Interviewer: What surface does this minibinder cover on its target, the pyridoxamine 5'-phosphate oxidase-related FMN-binding protein from Catenulispora?

Designer: A largely hydrophobic patch assembled from strands, loops and helices, with several charged side chains alongside. Every structure and binding effect here is computed, not measured.

Interviewer: The target sequence is: MELLDHLSDADRQRVLGRLNSNLMVWLTTVRPDGQPVSVPVWFLAREDGTLLIYSRANKAKLANIAANPKVSLGLDVTDIGRNIVRLEGVAHHDPSLPRAHEHPAFLAKYIERMGAMFDTPENFGDQFTAGLVIQLTKVYVG

The starting binder, 78 residues long, is: QNPPKSYTSEEAKEYVKDIIKMYYLLIILNDDDDEGSDEEVRKEKIEFVSSLFRRLKRLGADPDPEIYLILAAFLKNN

Backbone model:
Amino acid sequence: MELLDHLSDADRQRVLGRLNSNLMVWLTTVRPDGQPVSVPVWFLAREDGTLLIYSRANKAKLANIAANPKVSLGLDVTDIGRNIVRLEGVAHHDPSLPRAHEHPAFLAKYIERMGAMFDTPENFGDQFTAGLVIQLTKVYVG
Amino acid sequence: QNPPKSYTSEEAKEYVKDIIKMYYLLIILNDDDDEGSDEEVRKEKIEFVSSLFRRLKRLGADPDPEIYLILAAFLKNN
């Protein structure tokens, strides 16, 4: 992921480790009236420097991205703000993506949670039908 | 000498807490008062609560007071 080339080796490994292991990220989008809204989502970091997110259809985040594709993402922080990872990117809805349960890497990351929460991966994929791709543009580490 | 895959009662409780939290994050906090159907949202919440009791039974866990407080807060906010 070339986005991380300016980081020290330690910081790069920490960011990659968190992108691979963390299950949730806060996605911030902007409503047409200018109000930022942050919601938690599942995500897959891909080798090409993108994040893959699956959303339910007709959610505000989809309309917000269509009107303003600029997004911010934050992983959880400690109570004193250690281990900060914050990202910026450009998002779009990609209707050509496979369903979540048919995407091998996304399925591998979430298969246990899909089963526990939705009984089968197919049930998750049939509910979360909108695939979003976020091209990452900046990373901030603390 | 690999033990079979199983849960202790405490592991089962912690697993259920994680599932409740993740469902709350994915479904409830993403429910942003769009023009979506209130009835469909209500059905999803009821189905989640019902399925949660079935999953607790399958895991052999009695919910502790913390789990009941989480469920009560979920139902109260709906």
């Amino acid at each position: 992921m070339e986005l991380l080339d300016h980081l020290s080796d330690a910081d790069r490994q920490r960011v990659l480790g968190r992108l691979n292991s963390n299950l949730m990220v806060w996605l911030t989008t902007v409503r047409p009236d200018g109000q930022p809204v942050s919601v938690p989502v599942w995500f897959l970091a891909r080798e090409d420097g993108t994040l893959l997110i699956y959303s339910r259809a007709n959610k505000a985040k989809l309309a917000n991205i269509a009107a303003n594709p600029k997004v911010s993402l934050g992983l959880d922080v400690t109570d004193i703000g250690r281990n900060i990872v914050r990202l910026e990117g450009v998002a779009h809805h990609d209707p050509s993506l496979p369903r979540a349960h048919e995407h091998p890497a996304f399925l591998a990351k979430y298969i246990e949670r899909m089963g526990a929460m939705f009984d089968t991966p197919e049930n998750f994929g049939d509910q979360f039908t909108a695939g979003l791709v976020i091209q990452l543009t900046k990373v901030y580490v603390g | 000498q690999n033990p079979p895959k199983s849960y202790t009662s405490e592991e089962a409780k912690e697993y259920v807490k994680d599932i409740i939290k993740m469902y709350y994050l994915l479904i409830i906090l993403n429910d942003d008062d769009d023009e979506g159907s209130d009835e469909e949202v209500r059905k999803e919440k009821i189905e989640f609560v019902s399925s949660l009791f079935r999953r607790l039974k399958r895991l052999g866990a009695d919910p502790d007071p913390e789990i009941y407080l989480i469920l009560a807060a979920f139902l109260k906010n709906n």

How do they meet?

Designer: The binder's first helix lays Met22, Leu25, Leu26 and Leu29 over a target surface that includes Met24, Trp26, Pro40, Trp42 and Met117, while its Asn30 adds hydrogen bonds. From the second helix, Glu44 and Arg55 form salt bridges with target Arg56 and Asp119, respectively. Each mutant is compared with the running best, initially this design.

Interviewer: What does Tyr23Leu do in the binder's first helix?

Designer: It is expected to hurt. Tyr23 rests against target Met117, and with leucine the binder has no reliable predicted placement. Aromatic rings pair well with methionine, so the smaller side chain may be a poor substitute.

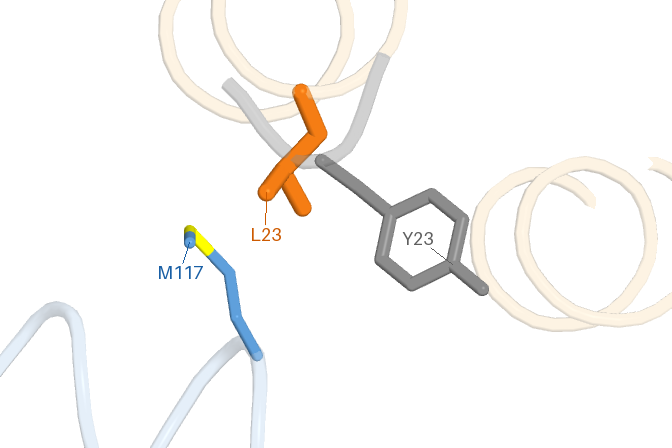
Tyr23Leu beside target Met117, with the old side chain gray, the new one orange and the target's residues blue. Here and below, any dashes link polar atoms that lie close in one sampled model; the text follows the consensus of the predictions, so the two can differ.

Interviewer: And Leu26Ile, a turn along that helix?

Designer: Predicted binding is reduced. Leu26 nestles among target Met24, Trp42 and Met117, whereas the mutant's position is uncertain. Isoleucine is just as large but branches nearer the backbone, which suggests that shape matters here.

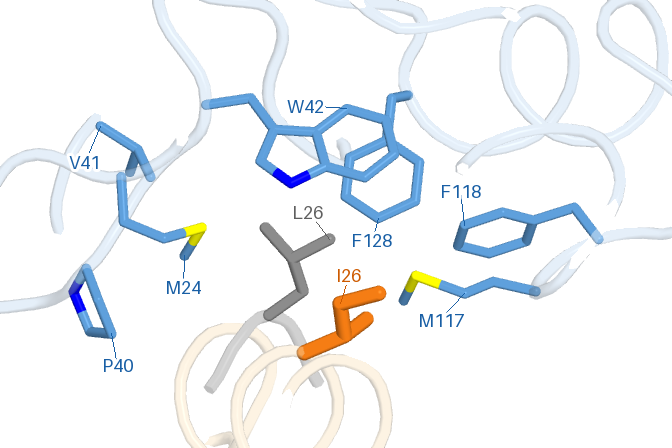
Leu26Ile with target residues including Met24, Trp42 and Met117.

Interviewer: How does Tyr23Ile fare?

Designer: It is computed to be unfavorable. The ring that meets target Met117 is gone, and no trustworthy arrangement emerges. With leucine and isoleucine both falling short, I infer that hydrophobicity alone cannot replace tyrosine's reach or flat face.

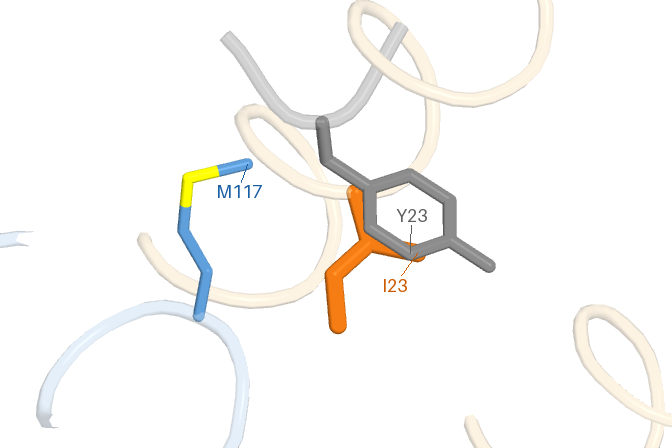
Tyr23Ile next to target Met117.

Interviewer: What about Asp32Leu, in the loop after the first helix?

Designer: That replacement is expected to hurt. Asp32 has no persistent target partner, and the mutant cannot be placed with confidence, so contacts don't explain it. The negative charge may suit nearby target Lys59 and Lys61.

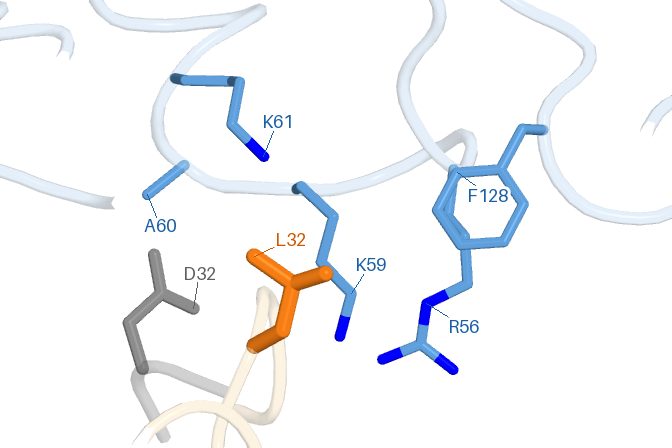
Asp32Leu with target residues including Lys59, Ala60 and Lys61.

Interviewer: What happens with Leu26Ala?

Designer: Predicted binding drops. Alanine lacks most of the side chain that reaches target Met24, Trp42 and Met117, and the modelled complex becomes unreliable. Taken with the isoleucine result, this suggests that the site needs both leucine's bulk and its shape.

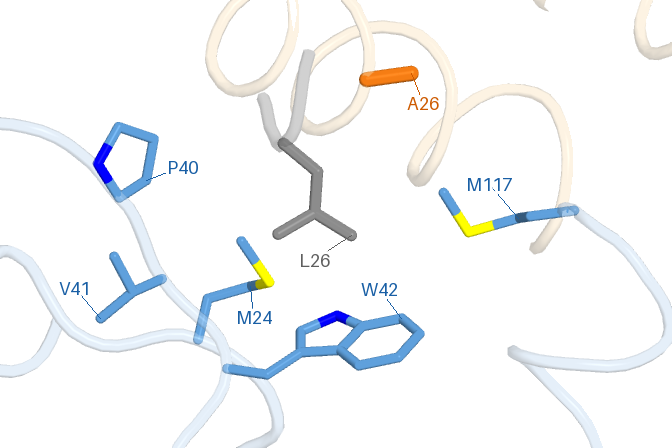
Leu26Ala with target Met24, Pro40, Val41, Trp42 and Met117.

Interviewer: And Tyr15Ser, earlier in the first helix?

Designer: It is computed to be unfavorable. Tyr15 only grazes target Glu112 and Ala116, yet serine leaves the binding geometry in doubt. Those light contacts may matter, or serine, a poor helix former, may loosen the binder itself.

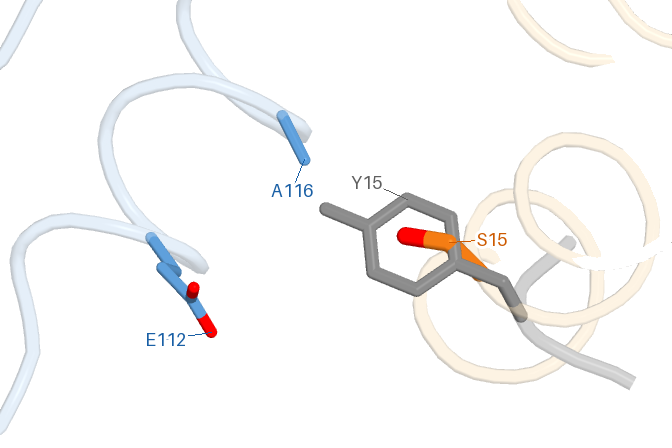
Tyr15Ser near target Glu112 and Ala116.

Interviewer: What comes of Asn30Trp, at the end of that helix?

Designer: It is expected to hurt. Asn30 sits against target Val39 and hydrogen-bonds to Lys61 and the backbone of Pro40. The mutant has no dependable placement, plausibly because a bulky indole cannot reproduce the small amide's donor and acceptor pattern.

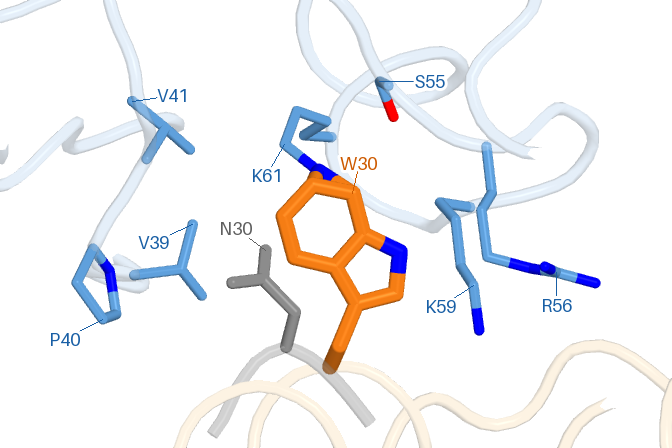
Asn30Trp with target residues including Val39, Pro40 and Lys61.

Interviewer: How about Asp32Met in the loop?

Designer: Predicted binding is reduced. There is no lasting aspartate contact to lose, and no clear picture of where methionine goes. Both hydrophobic replacements fare worse here, so the loop may prefer a polar or acidic residue.

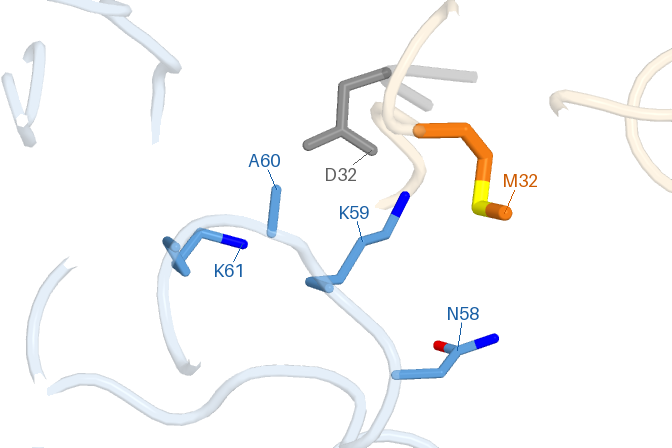
Asp32Met with target Asn58, Lys59, Ala60 and Lys61.

Interviewer: What does Arg54Lys do in the second helix?

Designer: It is expected to help, and this mutant becomes the running best. Neither side chain holds a steady contact with the target in this comparison. Elsewhere, binder Leu25 leaves target Met24, and binder Arg55 loses its salt bridge to Asp119 and its hydrogen bond to the Ala116 backbone. Those losses don't explain the gain.

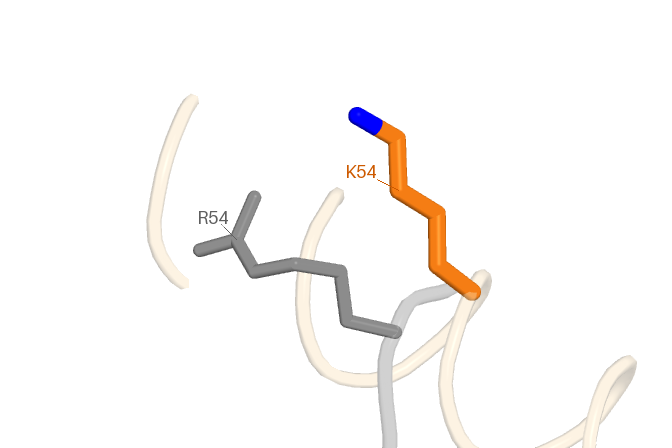
Arg54Lys, with no target residue close enough to be drawn.

Interviewer: And Tyr7Leu, in the loop near the binder's amino terminus?

Designer: Predicted binding is greatly improved, so Leu7 is carried forward with Lys54. Tyr7 only brushes target Glu112, and leucine has no regular partner there. However, binder Leu25 regains target Met24, and binder Ser51 gains hydrogen bonds to the backbone of Gly115 and Ala116, while binder Ile27 loses a contact with Phe118. The benefit therefore looks indirect, perhaps arising from how the helices settle.

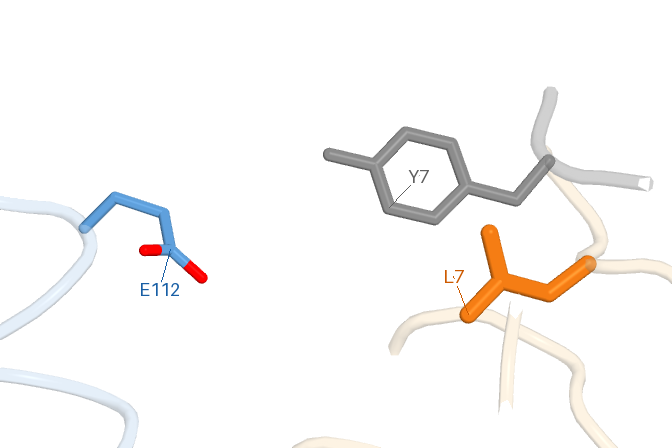
Tyr7Leu with target Glu112.

Interviewer: What is the effect of Arg55His in the second helix?

Designer: It is computed to be favorable and joins the running best. Arginine at this stage leans on target Ala116, while histidine covers Gly115 as well. Binder Tyr15 also settles against Ala116. Hydrogen bonding to the target backbone shifts: binder Ser51 releases Gly115, Ala116 and Phe118, and binder Arg58 engages Gly115 and Asp119. A compact ring may fit better beside small target residues, which leave their backbone accessible.

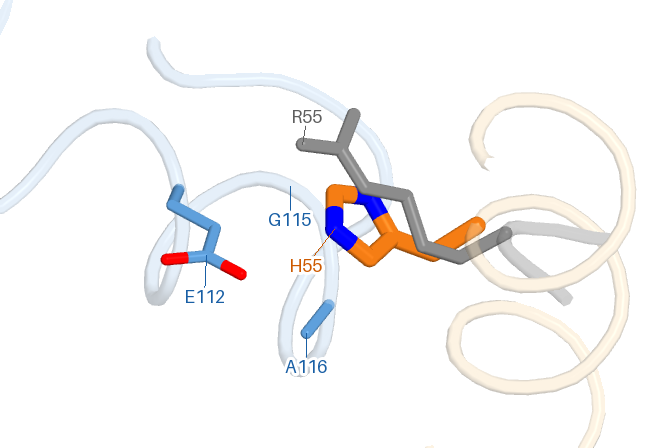
Arg55His with target Glu112, Gly115 and Ala116.

Interviewer: What about Met22Thr in the first helix?

Designer: Predicted binding is essentially unchanged, and Met22 stays. Methionine touches target Leu23, Met24, Trp42, Arg113 and Met117. Threonine keeps Trp42 and Met117 and hydrogen-bonds to Arg113, which may offset the lost packing.

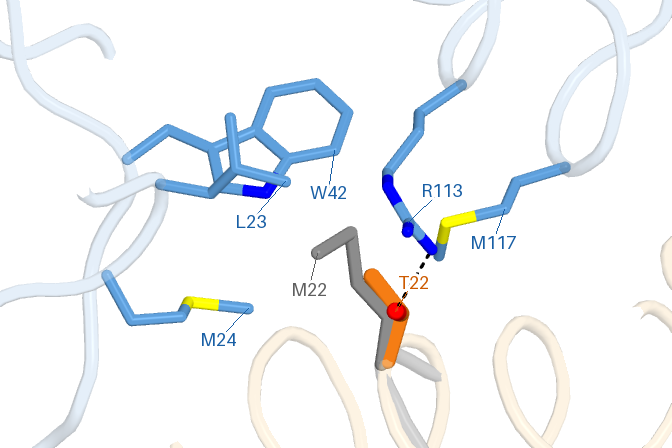
Met22Thr with target Leu23, Met24, Trp42, Arg113 and Met117.

Interviewer: And Ile20Lys, in the same helix?

Designer: It is expected to hurt badly. Ile20 makes no sustained contact with the target, yet the mutant has no credible bound arrangement. Isoleucine may support the binder's own core, where burying a charge would be costly.

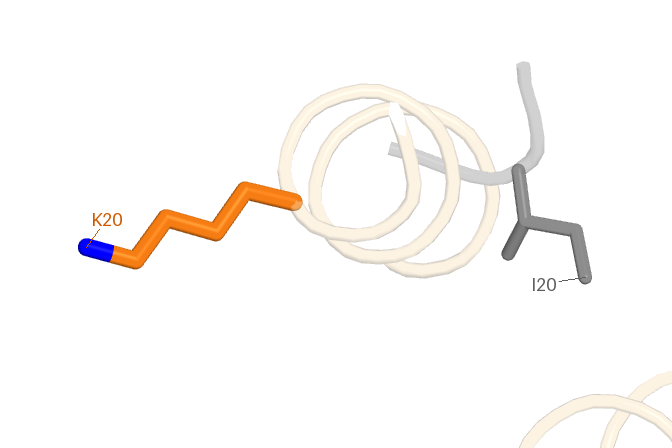
Ile20Lys, with no target residue near enough to show.

Interviewer: How does Asp18Glu fare, also in that helix?

Designer: It is computed to be about neutral and is not kept. Aspartate has no stable target contact, and the longer glutamate just reaches target Arg113, apparently too lightly for the opposite charges to matter.

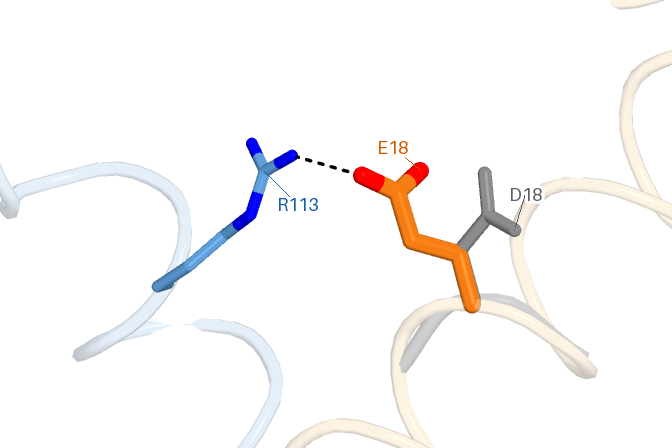
Asp18Glu near target Arg113.

Interviewer: What about Lys54Arg, restoring the starting residue?

Designer: Predicted binding is about the same, so Lys54 remains. In the current running best, lysine forms a salt bridge with target Asp119. Arginine preserves it and also packs against that residue. Either positive side chain seems adequate now, so lysine's earlier advantage may depend on the surrounding sequence.

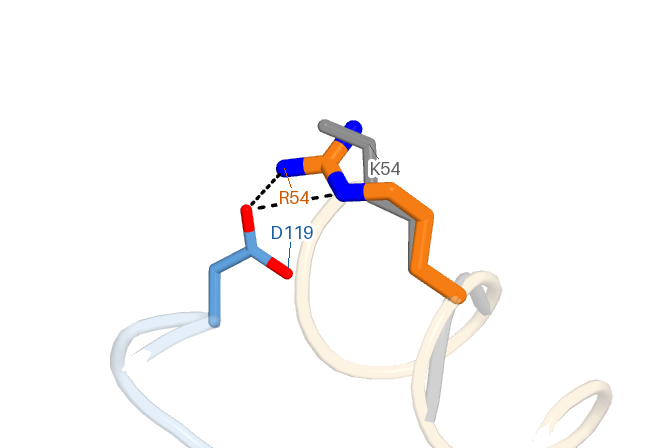
Lys54Arg beside target Asp119.

Interviewer: What does Asn30Ile do?

Designer: It is computed to be unfavorable. Isoleucine only skims target Val39 and Pro40 and cannot make asparagine's hydrogen bonds to Lys61 and the Pro40 backbone. Binder Tyr15, Leu25 and Leu26 also lose their packing with target Ala116, Met24 and Phe118, respectively. Together with the tryptophan result, this suggests that the amide helps align the whole helix.

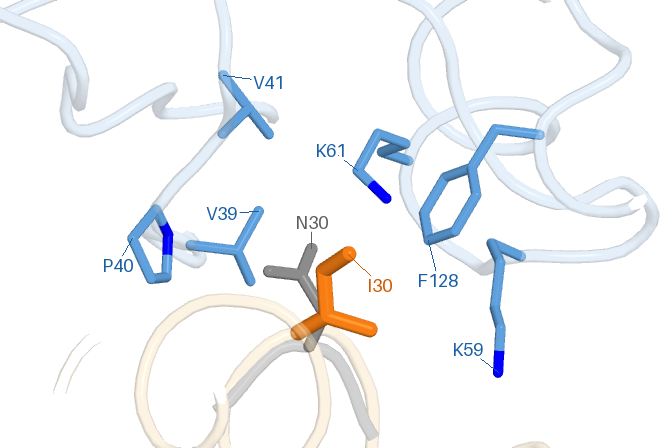
Asn30Ile with target residues including Val39, Pro40 and Lys61.

Interviewer: And Ser6Pro, in the amino-terminal loop?

Designer: It is expected to make little difference, and Ser6 stays. Neither residue engages the target consistently, and the loop seems to tolerate proline's restricted backbone.

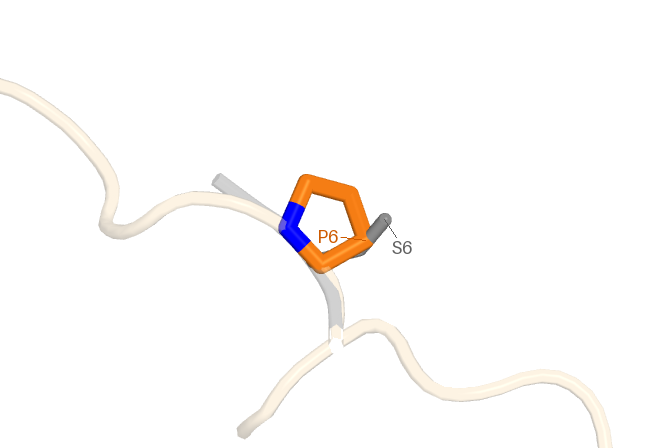
Ser6Pro, with no target residue within drawing range.

Interviewer: Which design is best overall?

Designer: Tyr7Leu/Arg54Lys/Arg55His, whose predicted binding is greatly improved over the start and whose interface is modelled with confidence. Its sequence is: QNPPKSLTSEEAKEYVKDIIKMYYLLIILNDDDDEGSDEEVRKEKIEFVSSLFKHLKRLGADPDPEIYLILAAFLKNN

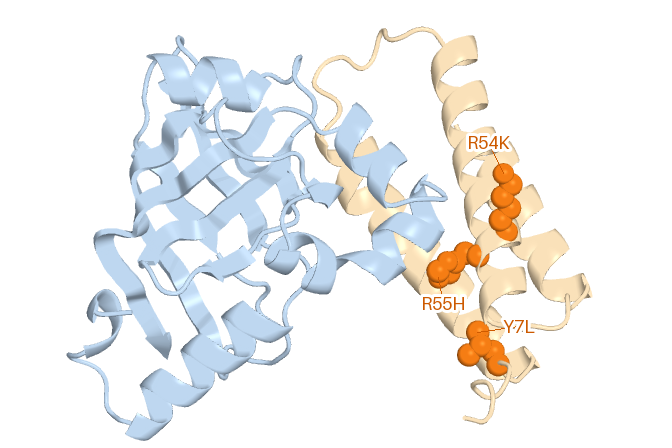
The whole final complex, with the target pale blue, the binder pale orange and the side chains of Tyr7Leu/Arg54Lys/Arg55His as orange spheres.

Interviewer: What does this target want from a binder?

Designer: The predictions favor a hydrophobic helix face over target Met24, Trp42 and Met117, with leucine at binder position 26 and tyrosine at 23. Position 22 accepts methionine or threonine. Binder Ile19, Leu25, Ile27, Leu29 and Phe48 extend the packing, though no mutant tests them. Toward either end of the first helix, the preference is for side chains that both pack and hydrogen-bond: Tyr15 against target Glu112, and Asn30 by target Val39, Pro40 and Lys61.

On the second helix, the predictions favor histidine at 55 against target Gly115 and Ala116, and accept lysine or arginine at 54 opposite Asp119, which binder Ser51 and Arg58 also engage. Leucine is preferred to tyrosine at binder position 7, apparently for indirect reasons.

They argue against shrinking or rebranching binder Leu26, trading Tyr23 for an aliphatic residue or Tyr15 for serine, and putting hydrophobic side chains in place of Asn30 or Asp32, which in the final design hydrogen-bonds to the backbone of target Ala60. The largest predicted penalty comes from lysine in place of binder Ile20, so residues outside the interface need care too.